# Substitutions in a Minibinder Against DNA-Damage-Inducible Protein I

The target is DNA-damage-inducible protein I from Enterobacterales, possibly one domain of it.

Target sequence: MLYVEVTIDKKKELPKGALSALAVEFNKRLQSKFPDIEATIRMAGIDKLSVRNGTADDKDVIEQILQETWESADDWFF

Starting binder, 90 residues: NNANGLNGRPSEKIIALMLATLSDVLQLLAAPVSEQRGALEEIRGAVARRIEEDIDPEDKRRARLLSERFLRHLERHVRRAERAARRAAQ

Here is the predicted structure of the unmutated complex.
């Protein structure tokens, strides 16, 4: 089973609602390619994307989706 | 040059760059419009520095391409915010 986790360095102060908004948008886009997936997004000690039980191609697709989510932040975060 | 083929791990540092930049972008979006242009220029400089200092030579082109895409999106946002602020002041 494919597992995806995004951690954001907890030393960074994010705007209110930013983690929730990111989780909603990233999971929406992930689920269009991986219907049964759900990514965990949380604050931790390091900025990291972790992908388990995926192929190299899966990791590349997931990275691309994270980048596209990130690039369009002005469309989904207010 | 790539003497031994695949090193296998260039994406980890690029992903860390993206995630670090994401928090800066979200902070910019929450900032007052008067501060957004300055924040954008700080992000642009920090990204260029991280690519030169932290990204392996074989990955710098990919990192630059990725960063150029998001910086264009962010510039567009800042321009829109500046225009909206001028209209509200009329």
């Amino acid at each position: 089973m494919l597992y995806v986790e995004v951690t954001i360095d907890k030393k960074k102060e994010l705007p209110k609602g930013a983690l929730s908004a990111l989780a909603v948008e990233f999971n929406k886009r992930l689920q269009s390619k991986f219907p049964d997936i759900e990514a965990t997004i949380r604050m931790a000690g390091i900025d990291k994307l972790s992908v388990r039980n995926g192929t190299a191609d899966d990791k590349d697709v997931i990275e691309q989706i994270l980048q596209e989510t990130w690039e369009s932040a002005d469309d989904w975060f207010f | 040059n790539n003497a031994n083929g695949l090193n296998g791990r260039p994406s980890e540092k690029i992903i860390a760059l993206m995630l670090a930049t994401l928090s800066d972008v979200l902070q910019l979006l929450a900032a007052p419009v008067s501060e957004q242009r300055g924040a954008l220029e700080e992000i642009r400089g920090a990204v260029a520095r991280r690519i030169e200092e932290d990204i392996d030579p074989e990955d710098k082109r990919r990192a630059r391409l990725l960063s150029e895409r998001f910086l264009r999106h962010l510039e567009r946002h800042v321009r829109r915010a500046e225009r909206a602020a001028r209209r509200a002041a009329q």

Every structure and every binding outcome below is a computational prediction; no experimental measurement was used.

## R9P + S23A

R9P + S23A is evaluated for its effect on binding to the target, and the predicted call is favorable. Both substitutions carry forward into the working design. Binder residue 9 lies in the loop before helix 1 and has no steady target contact as arginine or as proline. Residue 23, on helix 1, touches target K12 both as serine and as alanine. The one gain is nearby, where binder Q27 now also touches target P15. These contacts don't explain the improvement well, and because the two substitutions arrive together, neither can be credited alone.

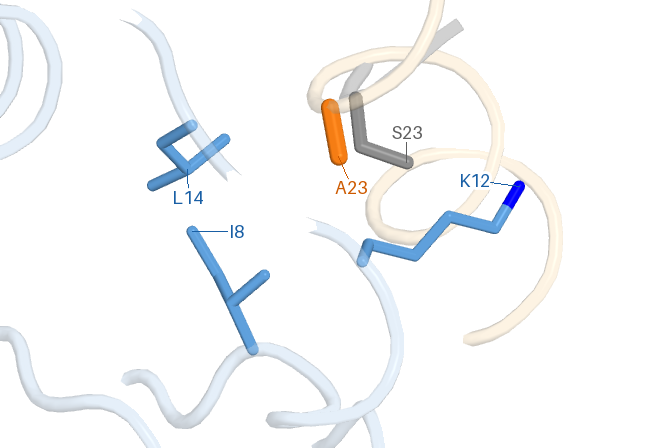
Close-up of S23A near target I8, K12 and L14, with the old side chain gray, the new one orange and the target's residues blue. These views use one predicted model apiece and draw its polar contacts as dashes; the discussion ignores those that don't recur across predictions.

## L22A + R69S

L22A + R69S on the target: a probable impairment, by prediction, so the working design is unchanged. Binder L22, on helix 1, sits against target L22 and W70; alanine keeps only W70. Binder R69, on helix 3, makes a salt bridge with target E71, which serine replaces with a hydrogen bond. The pair therefore gives up greasy surface in one place and a charge pairing in another. Either loss could plausibly weaken binding, but this variant can't separate them.

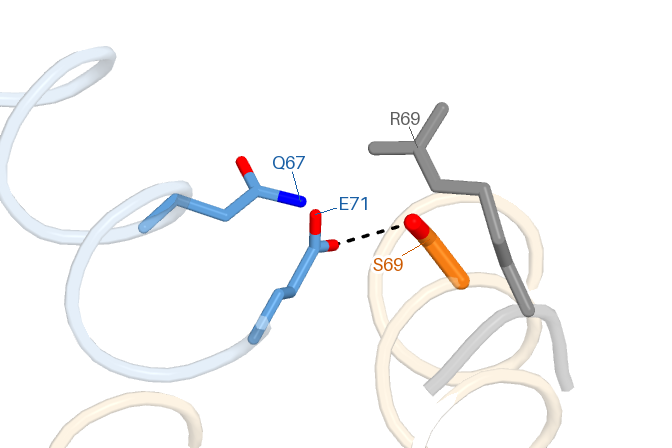
Close-up of R69S with target Q67 and E71.

## I15V

The binder bearing I15V is predicted to stick to the target about as well as the working design, which stays as it is. Residue 15 is on helix 1, where isoleucine touches target L49 and the side chain of E63. Valine, one carbon smaller, keeps E63 and loses L49. Both side chains are greasy and similarly shaped, which probably explains why so little changes.

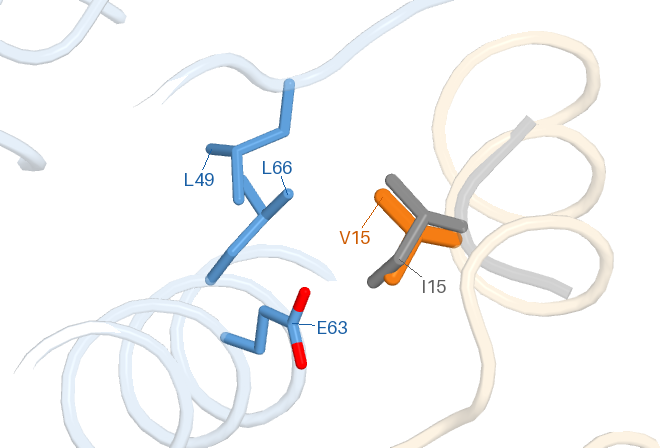
Close-up of I15V with target L49, E63 and L66.

## L19F

L19F is evaluated next, and the predicted call is neutral; leucine stays. Binder L19, on helix 1, touches target V6, D47, K48 and L66. Phenylalanine keeps V6 and D47, trades K48 and L66 for W70, and shifts some neighbors: binder P9 reaches D60, while binder D24 loses a salt bridge with K12. One greasy side chain replaces another, and the gains and losses may roughly cancel.

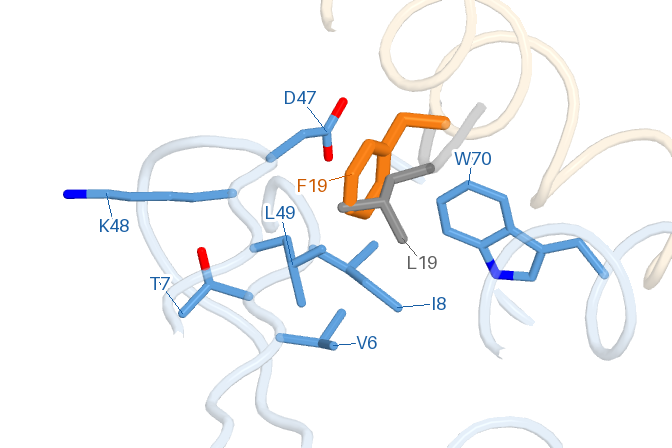
Close-up of L19F with target V6, T7, I8, D47, K48, L49 and W70.

## A30I

A30I on the target: a probable wash, by prediction, and the working design keeps alanine. Residue 30 is near the end of helix 1, where alanine touches target P15. Isoleucine holds that contact and adds F77. Elsewhere, however, binder L19 loses target L66, binder L22 loses target L22, and binder L26 loses target W76. The extra greasy surface at position 30 is probably offset by these losses.

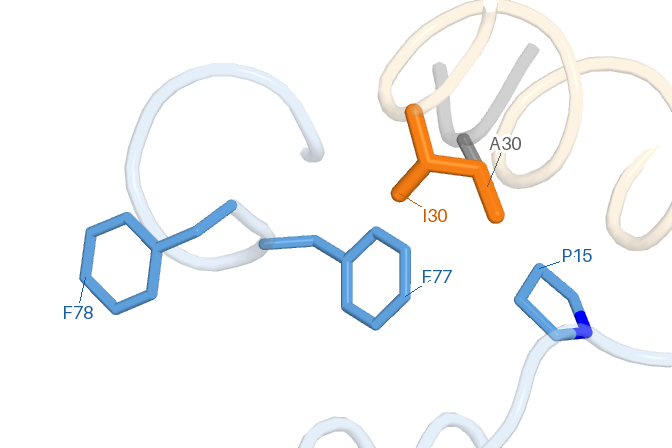
Close-up of A30I with target P15, F77 and F78.

## L22W

The binder bearing L22W is predicted to stick to the target worse than the working design, so leucine remains. Tryptophan on helix 1 keeps target L22 and W70 and adds A73 and W76, so its own contact list grows. Meanwhile, binder L19 loses target L66 and binder L26 loses target W76. A likely reading is that the much larger side chain disturbs its neighbors. More contacts at one residue don't guarantee a better interface.

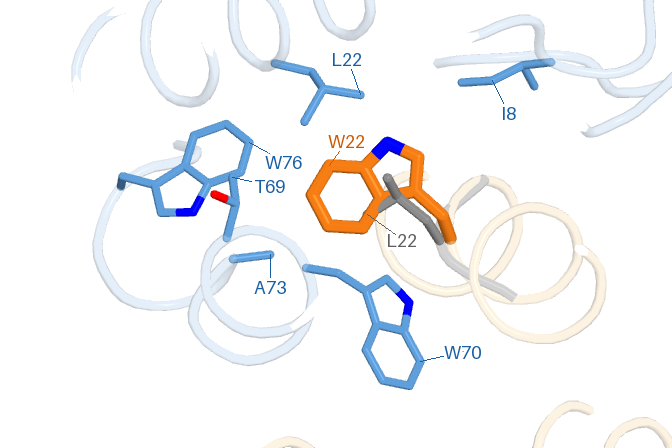
Close-up of L22W with target I8, L22, T69, W70, A73 and W76.

## A23L

A23L is evaluated for its effect on binding to the target, and the predicted call is unfavorable; alanine stays. On helix 1, A23 touches target K12. Leucine loses that contact but meets I8, K10, L14 and M43. The contacts alone would suggest a gain, so they don't explain the result. One possibility is that this spot has little room for a bulkier side chain.

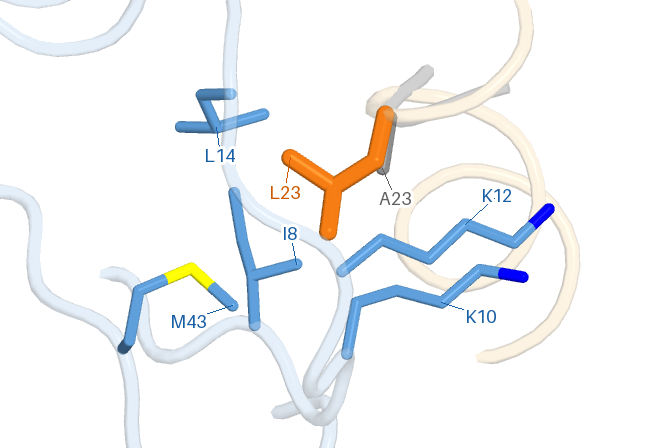
Close-up of A23L with target I8, K10, K12, L14 and M43.

## T21S

T21S on the target: a probable improvement, by prediction, and serine enters the working design. Residue 21 is on helix 1, facing target W70. Threonine hydrogen-bonds to that tryptophan, whereas serine is modelled with only a marginal contact. Binder Q27 also loses its touch on target P15. On paper this looks like a loss, so the contacts don't account for the gain. Serine does keep the hydroxyl group while dropping a methyl, and the smaller size may suit the site.

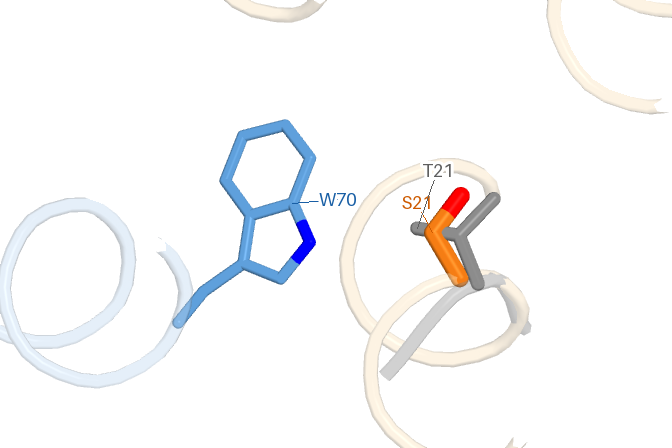
Close-up of T21S with target W70.

## A20D

The binder bearing A20D is predicted to stick to the target as well as the working design, and alanine is kept. A20, on helix 1, makes a hydrogen bond to target K12 through its backbone. Aspartate instead forms a salt bridge with K12, but its negative charge also lies close to that of target D47. Attraction to one residue and repulsion from the other may balance out.

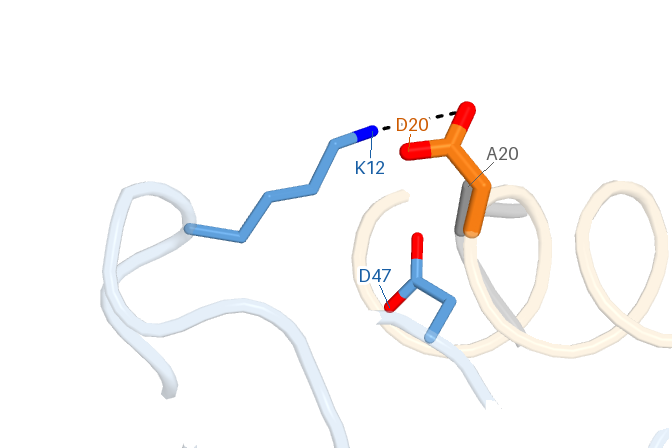
Close-up of A20D with target K12 and D47.

## L22Q

L22Q is evaluated at a position already visited, and the predicted call is unfavorable; leucine stays. In the current working design, binder L22 touches target L22, W70 and W76. Glutamine, similar in length but polar, keeps the first two and loses W76. Binder H73 gains a contact with target E71, which evidently doesn't compensate. The likely problem is a polar group placed among greasy and aromatic side chains.

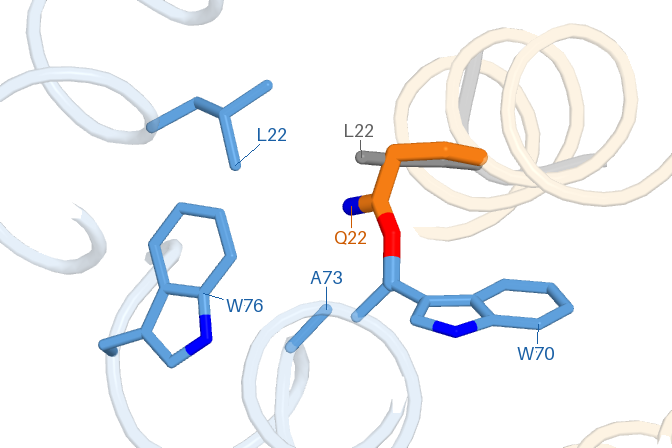
Close-up of L22Q with target L22, W70, A73 and W76.

## M18L

M18L on the target: a probable impairment, by prediction, so methionine remains. Residue 18 is on helix 1, where methionine touches target L66, Q67 and W70. Leucine keeps Q67 and W70 but loses L66, and binder L26 loses target A18. Both side chains are greasy, so polarity isn't the issue; methionine's longer, more flexible chain probably covers this patch better.

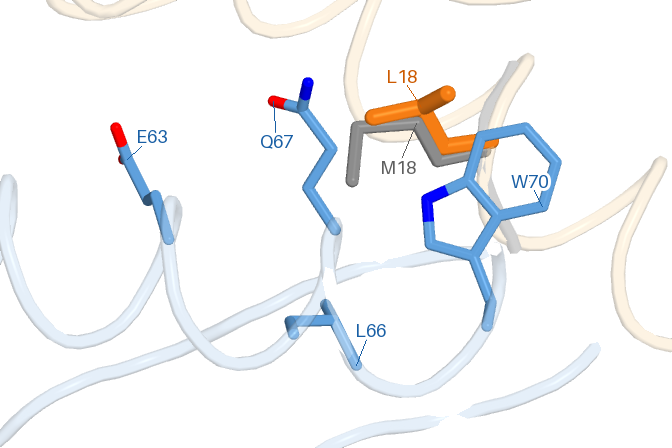
Close-up of M18L with target E63, L66, Q67 and W70.

## P10L

The binder bearing P10L is predicted to stick to the target far better than the working design, and leucine carries forward. Residue 10 is in the loop before helix 1. Proline has no steady target contact there. Leucine lies against target E63, and its backbone hydrogen-bonds to the same residue. A previously idle position now takes part in the interface, which is a plausible source of the large gain.

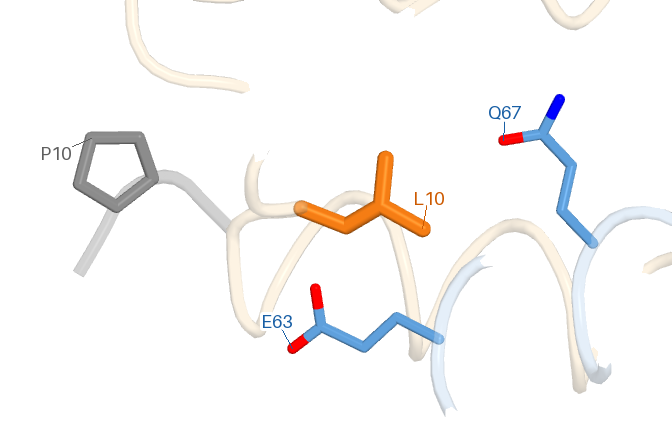
Close-up of P10L with target E63 and Q67, the old binder laid onto the new pose.

## L66D

L66D is evaluated for its effect on binding to the target, and the predicted call is strongly unfavorable; leucine stays. Binder L66 is on helix 3, with its greasy side chain against target W70. Aspartate still touches W70 and gains a hydrogen bond to target Q67, yet the predicted loss is large. The likely cost is putting a negative charge where a greasy side chain had met an aromatic ring.

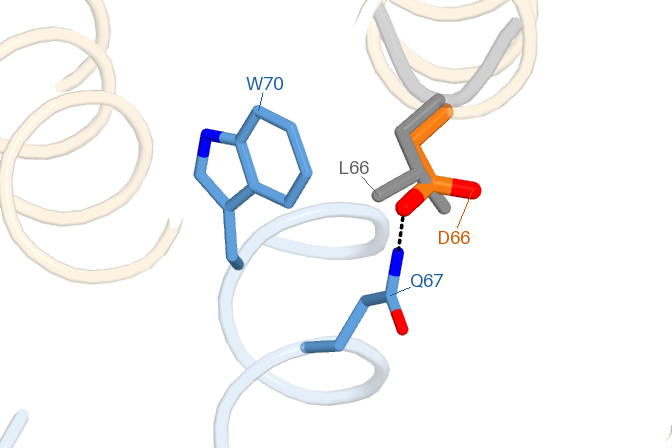
Close-up of L66D with target Q67 and W70.

## Q27N

Q27N on the target: a probable wash, by prediction, and glutamine is kept. On helix 1, the side chain of Q27 hydrogen-bonds to the backbone of target E13. Asparagine, one carbon shorter with the same amide group, preserves that bond and also touches P15. Keeping the key polar contact probably explains the even result.

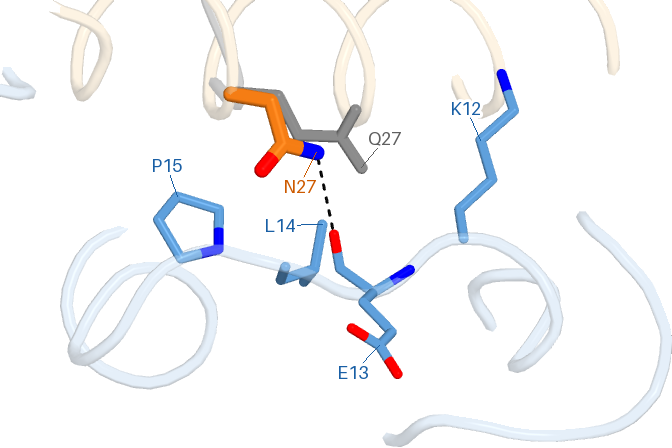
Close-up of Q27N with target K12, E13, L14 and P15.

## S21T

The binder bearing S21T is predicted to stick to the target worse than the working design, so serine stays. This restores the original residue, now in a background that includes L10. Here serine hydrogen-bonds to target W70; threonine only rests against it, and binder L22 loses target W76. The lost hydrogen bond may contribute, though the earlier swap at this position improved the prediction without showing one. What the two comparisons share is a preference for the smaller side chain.

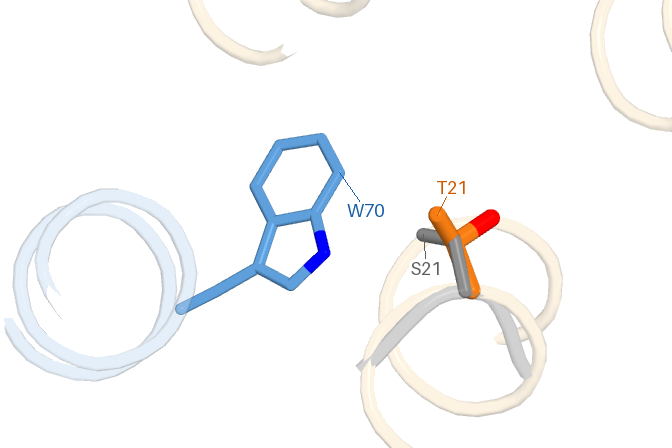
Close-up of S21T with target W70.

## L10F

L10F is evaluated in the loop before helix 1, and the predicted call is neutral; leucine remains. Phenylalanine keeps both the backbone hydrogen bond to target E63 and the contact with its side chain, and it adds Q67. Nearby, binder I15 gains target L66 while binder M18 loses it. Either greasy side chain seems able to fill this role.

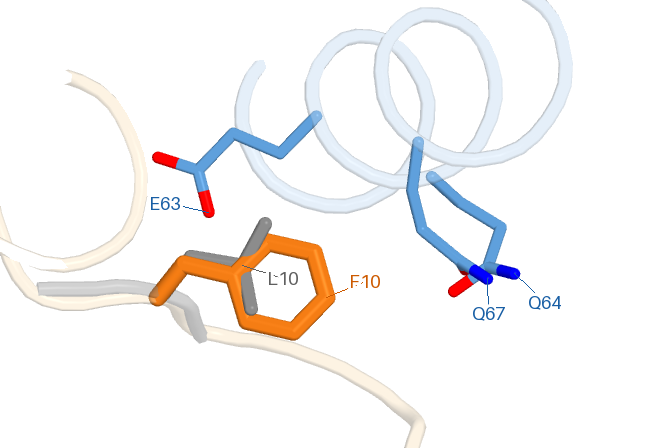
Close-up of L10F with target E63, Q64 and Q67.

## A20K + F70E

A20K + F70E on the target: a probable impairment, and a large one, by prediction; the working design is unchanged. On helix 1, K20 forms a salt bridge with target D47 but brings its positive charge close to that of K12. On helix 3, binder F70 lies against target W70; glutamate still touches that ring and hydrogen-bonds to it, but gives up an aromatic surface for a charge. Binder L22 also loses target W76, and binder L26 loses target A18. The exchange at position 70 is a plausible culprit, but the pair can't prove it.

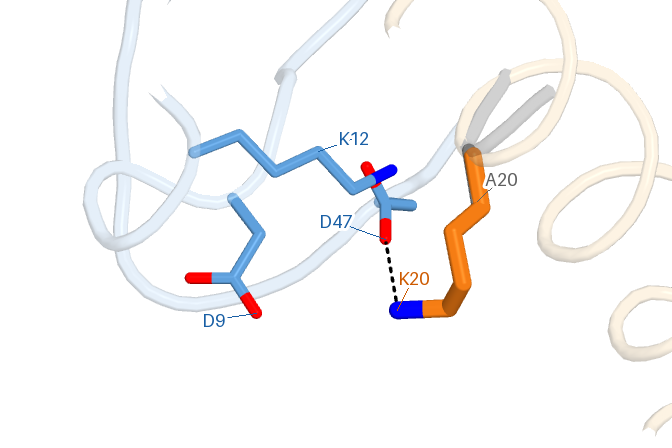
Close-up of A20K with target D9, K12 and D47.

## The final design

The best design carries R9P, P10L, T21S and S23A, and is predicted to bind far better than the starting binder.

Final binder sequence: NNANGLNGPLSEKIIALMLASLADVLQLLAAPVSEQRGALEEIRGAVARRIEEDIDPEDKRRARLLSERFLRHLERHVRRAERAARRAAQ

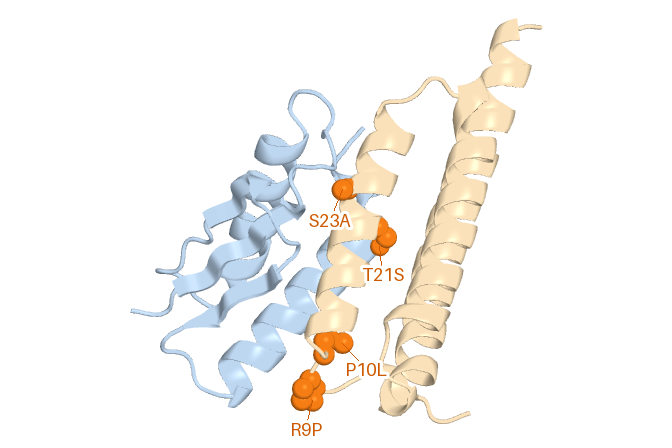
The whole final complex, target pale blue and binder pale orange, with the side chains that differ from the start shown as orange spheres.

## What this target wants from a binder

The predictions favor a greasy helix 1 laid across the target's own greasy and aromatic residues. Position 22 is the most demanding: leucine outranks both the bulkier tryptophan and the polar glutamine, and alanine also fell short, though only alongside R69S. Position 18 favors methionine over leucine. Positions 15 and 19 are more tolerant, accepting valine and phenylalanine respectively at no clear cost.

Small side chains are favored at 21 and 23: serine over threonine, and alanine over leucine. Position 30 takes alanine or isoleucine equally well. At 27, an amide side chain that reaches the backbone of target E13 is worth keeping, whether glutamine or asparagine.

In the loop, position 10 favors leucine or phenylalanine beside target E63; proline there is predicted to be far weaker. On helix 3, position 66 calls for a greasy residue against target W70, and aspartate is strongly disfavored. An aromatic at 70 and an arginine at 69, paired with target E71, look sensible, but each was changed only together with another residue.

The main things to avoid are charge or polarity facing the target's tryptophans, and bulk added merely to collect contacts. At position 20, between target K12 and D47, aspartate brings no predicted gain, and lysine appears only in a pair that fares badly.